Nanobody design against a Kineosporia HicA family toxin

The surface covered by the nanobody combined a histidine-bearing helix end, neighbouring loops and strands, and a stretch near the C-terminus. It belonged to a type II toxin-antitoxin system HicA family toxin from Kineosporia. All structures were computed, and every effect on binding was judged from a modelled interface rather than measured.

Target sequence: MPEGPSSDAVAKVLRHHGFELVHQRGSHAKFRSSADPVRVVIVPMSRGHLKIGTFRSICRQAGLRPSDF

Starting nanobody: EVQLVESGGGLVQPGGSLRLSCAASGRTSSIVGMAWFRQAPGQEREFVAGIYIRIGSTLYADSVRGRFTNSRDNSKNTLYLQMNSLRAEDTAVYYCAARGPSGGYRIRDAEDYAYWGQGTLVTVSS

Here is the predicted structure of the unmutated complex.
Amino acid sequence: MPEGPSSDAVAKVLRHHGFELVHQRGSHAKFRSSADPVRVVIVPMSRGHLKIGTFRSICRQAGLRPSDF
Amino acid sequence: EVQLVESGGGLVQPGGSLRLSCAASGRTSSIVGMAWFRQAPGQEREFVAGIYIRIGSTLYADSVRGRFTNSRDNSKNTLYLQMNSLRAEDTAVYYCAARGPSGGYRIRDAEDYAYWGQGTLVTVSS
């Protein structure tokens, strides 16, 4: 997989897994899980696909696998 | 595609405990959320407890918080509801529900769940 999914696709999937957008400052959106343990995920919101390294970091922050997306 | 089978219902005295099980089969890898709902005679189906499968986060209705515990055995694709300190008001048919990634995402809303079990009756009576 030479590039990751779009930031919009990532945001949609995060909501299905219990994350809510709690703040957006410029191009970066902060998502937070509503349950214990609380997890925080920072998603760069841009047009186009995320770089694969950024996407993998998002997965680690969320506690999700790339296949969840 | 996904089949859910509840078990563990029965008759119990007030203050007692029961453990409900929901066994999932079929295309279970597509499940991202599961929940328990209940329906008493003449009442609307109501949310009891929900879980976001991947991150393990759980939510509870206010009426059961502190008394019921949702948990999951990933190796058996089984969701459990441990019900403690049962009251007469907990009498209902309990339903297990599941949803995938393309459906709705609101854990508390029955309409966002695509898959439902047949229910298991819990009766709390002295």

Residues are numbered sequentially along each chain, not by an antibody scheme. Every change was made in the nanobody, on the best design so far, called the template. The first template had no reliably modelled binding position.

T58M, in CDR2, was expected to leave affinity about the same. Neither threonine nor the longer, nonpolar methionine gave a dependable model of the complex, so there were no contacts to compare.

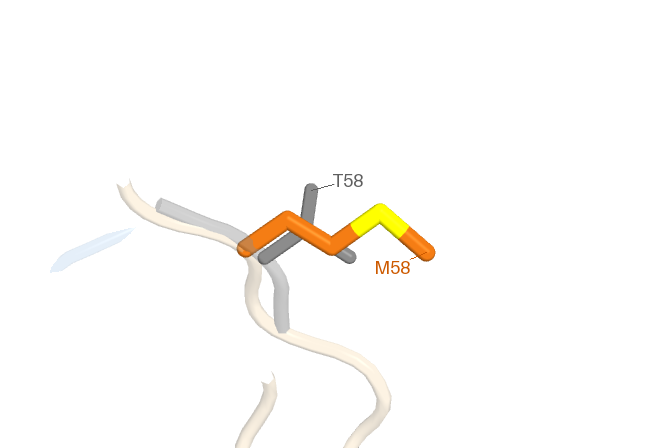
T58M, with no target residue near enough to draw; close-ups show the old side chain in gray, the new one in orange and target residues in blue. Dashes in these pictures mark polar contacts in a single prediction; the text goes by what most predictions agree on, which may be fewer bonds.

Y52N in CDR2 and P101T in CDR3 were together expected to reduce affinity. They replaced an aromatic ring and a rigid proline with small polar residues, but placement remained uncertain and the loss could not be traced to either.

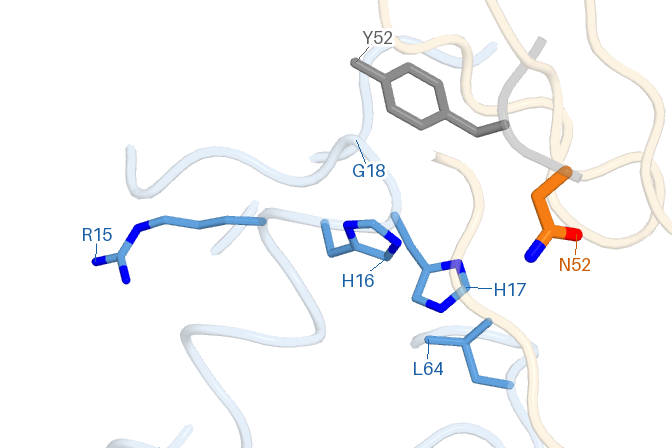
Y52N with target Arg15, His16, His17, Gly18 and Leu64.

The pair V32L in CDR1 and G103K in CDR3 was expected to enhance affinity, and this variant became the template. The nanobody now took a defined position, with Leu32 resting against target His16 and Lys103 grazing it. Leucine's extra reach may have helped it cover the histidine ring, although the two changes were not separated.

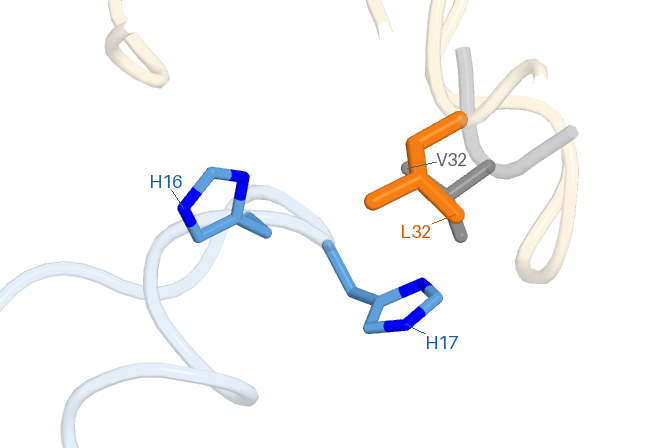
V32L with target His16 and His17.

Combining G33S in CDR1, I55R in CDR2 and A110P in CDR3 was expected to enhance affinity, and all three were carried forward. Nanobody positions 33 and 110 made no lasting contact before or after. Ile55 had lain against target Phe19 and Leu64. Arg55 kept that packing and added hydrogen bonds to the target's His17 backbone and Ser33, despite the nearby positive charge of target Arg39. Arginine can serve both roles because it has a nonpolar stem and a hydrogen-bonding tip.

Elsewhere, nanobody Tyr52 left target His16 and gained contact with Ala35, while nanobody Thr58 formed a backbone-to-backbone hydrogen bond with target Asp36. This variant alone could not show which change was responsible.

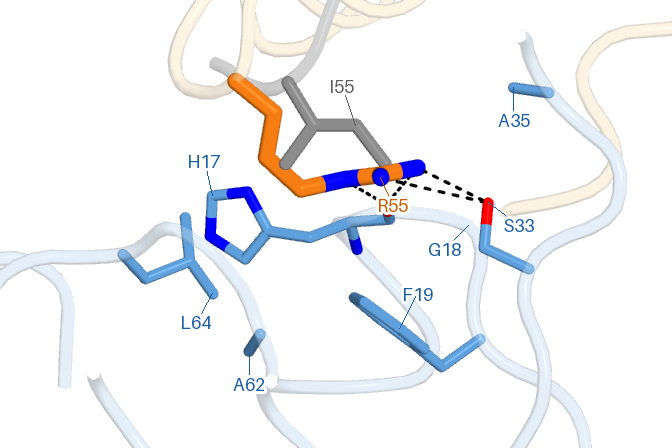
I55R with target His17, Gly18, Phe19, Ser33, Ala35, Ala62 and Leu64.

For Y52Q, T58K and R99T together, the expectation was greatly reduced affinity. In the template, Tyr52 covered target His17, Gly18 and Ala35, Thr58 bonded to the Asp36 backbone, and Arg99 in CDR3 hydrogen-bonded to both the backbone and side chain of target His16. The variant could no longer be placed reliably. Losing the broad tyrosine ring was one possible cause among the three changes.

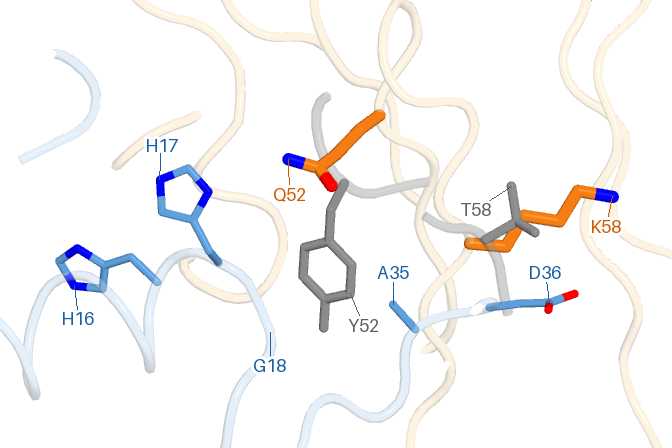
Y52Q and T58K with target His16, His17, Gly18, Ala35 and Asp36.

T58S was expected to make little difference to affinity, and the template was kept. Serine, which retains the hydroxyl but lacks the methyl, only brushed target Ala35 and Asp36. The backbone hydrogen bond was lost at no evident cost.

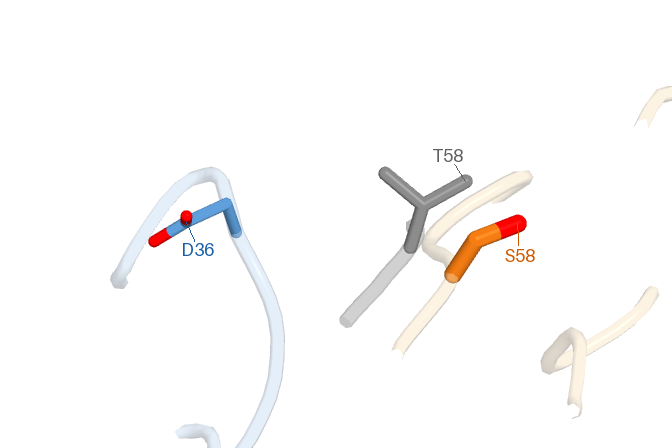
T58S with target Asp36.

With K103L, expected affinity was essentially unchanged, so Lys103 stayed. Both side chains merely skimmed target His16, suggesting that a positive charge was unimportant at this peripheral position. Nanobody Arg55 gained a hydrogen bond to the backbone of target Pro37, without apparent benefit.

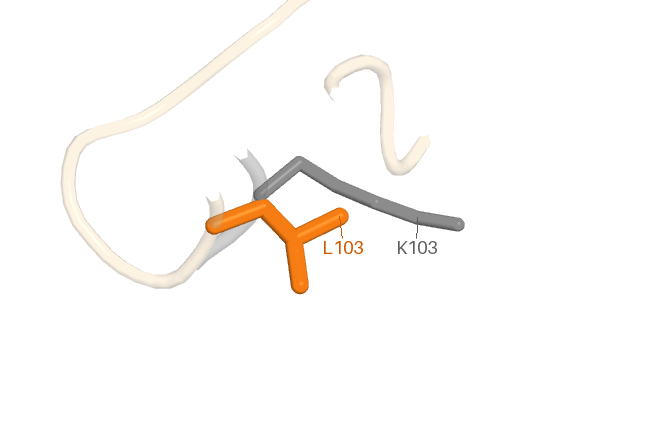
K103L, with no target residue near enough to draw.

A variant carrying R54H and S57T in CDR2 and Y105F in CDR3 was expected to reduce affinity sharply. Arg54 had rested on target His17, close to the like-charged Arg65, while Ser57 lay against Ala35 and Tyr105 against Arg15 and His16. The changes shortened one side chain, added a branch to another and removed a hydroxyl from the third. No dependable binding position remained, and their effects could not be separated.

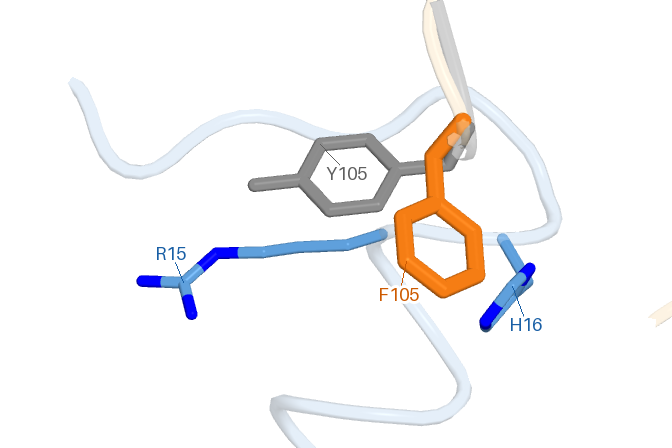
Y105F, laid onto the template's pose, with target Arg15 and His16.

Making R55G and L59G together in CDR2 was expected to reduce affinity. Glycine removed both the arginine's packing and hydrogen-bonding groups and the leucine side chain that had covered target Ala35. The modelled position became uncertain, plausibly through lost contact surface or a more flexible loop.

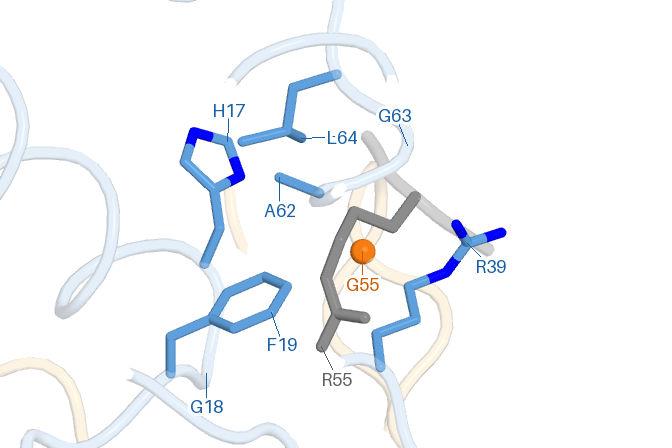
R55G with target His17, Gly18, Phe19, Arg39, Ala62, Gly63 and Leu64.

S57A was expected to enhance affinity greatly and gave the new template. Both serine and alanine sat against target Ala35, so the contacts alone did not explain the size of the gain. One inference is that a methyl group suited this nonpolar spot better than a hydroxyl, which is costly to bury without a hydrogen-bond partner.

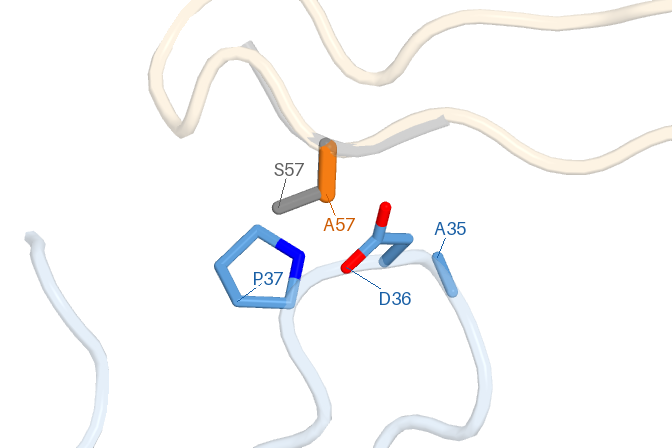
S57A with target Ala35, Asp36 and Pro37.

G100T, in CDR3, had no clear effect on expected affinity and was not kept. Gly100 had made only glancing contact with target His16, and threonine made no consistent contact, so little was at stake.

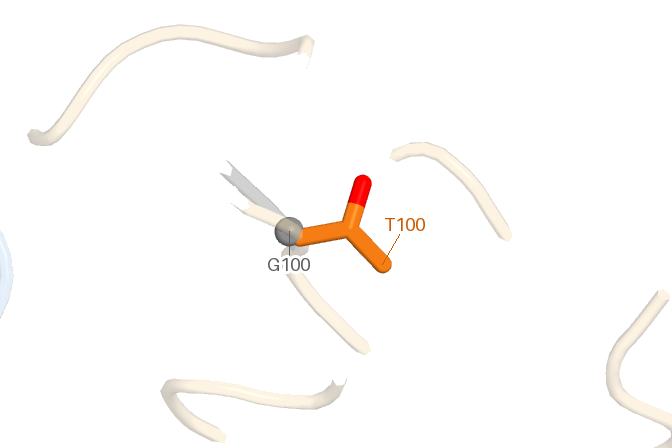
G100T, with no target residue near enough to draw.

Affinity was expected to stay much the same with E111S, also in CDR3. Neither residue engaged the target steadily, which probably explained why removing the negative charge mattered so little. The template retained Glu111.

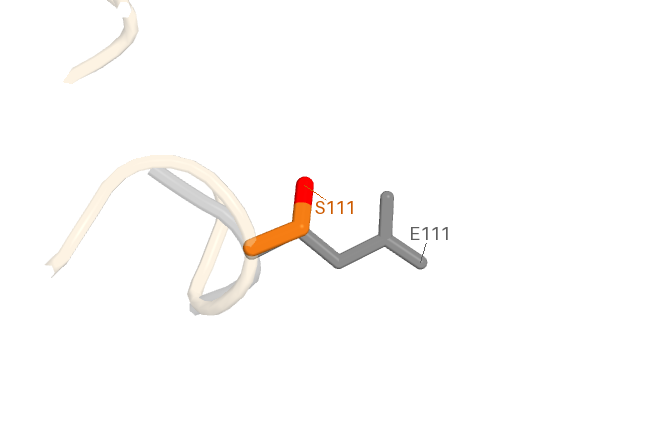
E111S, with no target residue near enough to draw.

R99I combined with G100T was expected to leave affinity roughly level, and neither was carried forward. Arg99's hydrogen bonds to target His16 disappeared, and neither new residue made lasting contact. Those bonds therefore seemed dispensable in this template, perhaps because exposed polar groups can bond to water instead.

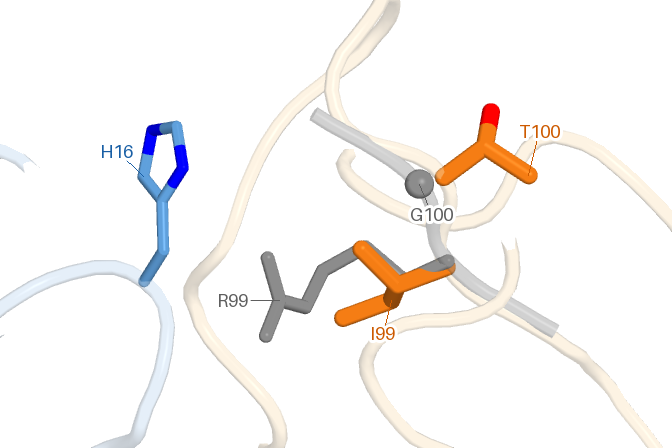
R99I and G100T with target His16.

Together, R55Y, A57Y and Y105H were expected to reduce affinity severely. They replaced the arginine bonded to target His17 and Ser33, put a large ring where alanine had met target Ala35, and shrank the ring lying on target Arg15 and His16. The complex could not be modelled with confidence. Crowding at position 57 was plausible, but any of the three could have contributed.

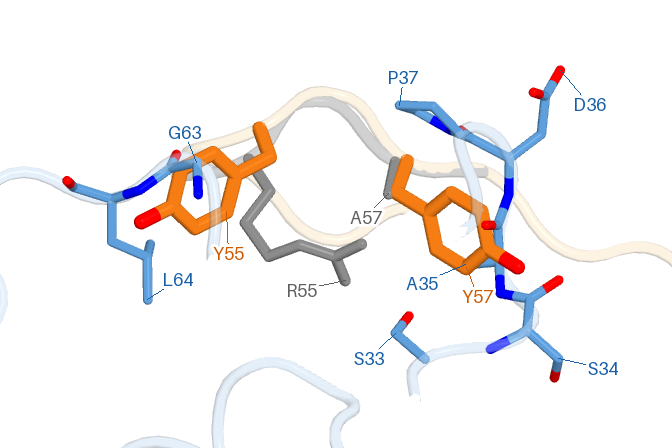
R55Y and A57Y, laid onto the template's pose, with target Ser33, Ser34, Ala35, Asp36, Pro37, Gly63 and Leu64.

R55I, a return to the starting residue, was expected to reduce affinity greatly. Isoleucine still lay against target Phe19 and Leu64, but could not make the hydrogen bonds to the target's His17 backbone and Ser33. Nanobody Tyr52 also lost contact with target Ala35. This single change isolated the value of Arg55 and suggested that nonpolar packing alone was not enough here.

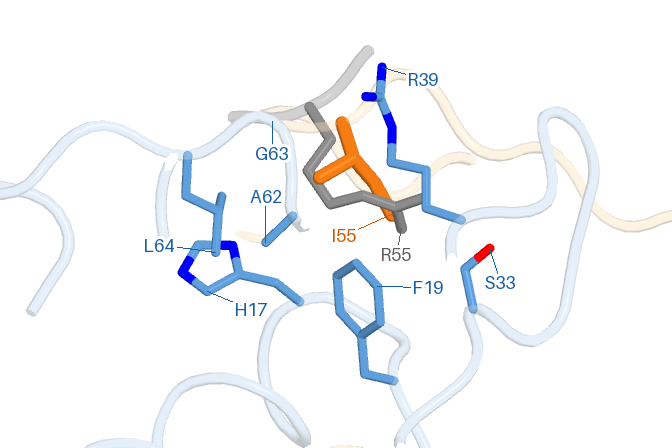
R55I with target His17, Phe19, Ser33, Arg39, Ala62, Gly63 and Leu64.

T58A was expected to reduce affinity, so threonine stayed. Alanine preserved the backbone hydrogen bond with target Asp36, whereas serine had lost it without penalty in an earlier template. The contacts did not account for this result.

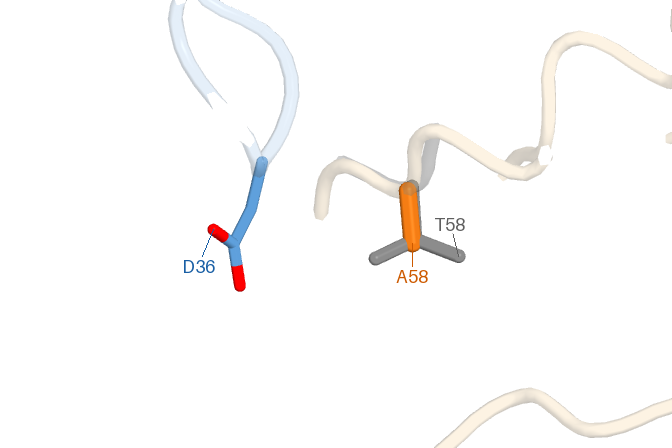
T58A with target Asp36.

For A114G, in CDR3, no appreciable shift in affinity was expected, and the template stood. Neither residue held a contact with the target, consistent with a position outside the interface.

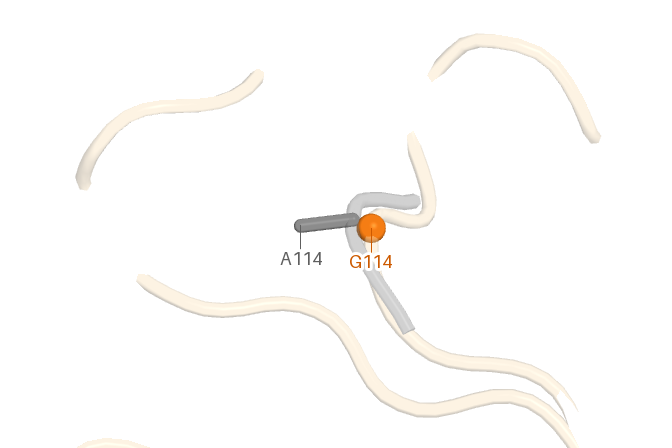
A114G, with no target residue near enough to draw.

The best design overall was the S57A variant, which carried V32L, G33S, I55R, S57A, G103K and A110P. It was expected to have much higher affinity than the starting nanobody, although its interface was modelled with only moderate confidence.

Final nanobody: EVQLVESGGGLVQPGGSLRLSCAASGRTSSILSMAWFRQAPGQEREFVAGIYIRRGATLYADSVRGRFTNSRDNSKNTLYLQMNSLRAEDTAVYYCAARGPSKGYRIRDPEDYAYWGQGTLVTVSS

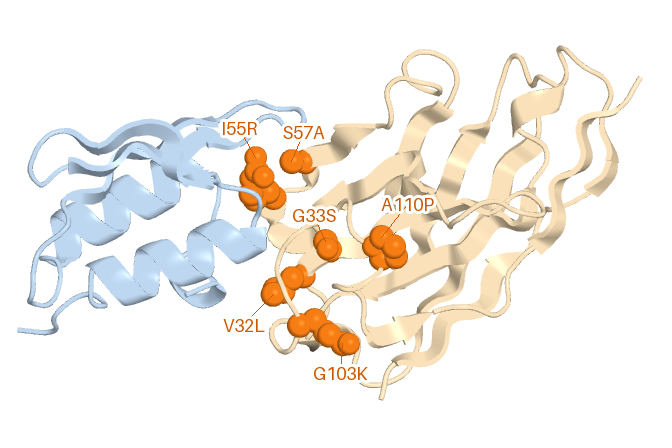
The final complex, with the target in pale blue, the nanobody in pale orange and side chains differing from the start as orange spheres.

For this target, the predictions favored an interface carried mainly by CDR2. The clearest preferences were arginine at nanobody position 55, packing against target Phe19 and Leu64 while hydrogen-bonding to the target's His17 backbone and Ser33, and a small nonpolar alanine at position 57 against target Ala35. Threonine was preferred to alanine at position 58, beside target Asp36.

The modelled interface also used nanobody Tyr52 across target His17, Gly18 and Ala35, Leu59 on Ala35, Leu32 on His16, and Tyr105 on Arg15 and His16. Nanobody Arg54 rested on target His17 and formed a salt bridge with Asp68 in the final model. These aromatic, nonpolar and charged side chains appeared worth keeping, though none was tested alone. CDR3 positions 99, 100, 103, 111 and 114 tolerated the substitutions tried on or near the target's edge or away from it. The predictions argued against a purely nonpolar residue at 55, a return to serine at 57 and, less certainly, a bulkier residue at 57 or several simultaneous changes to contacting residues.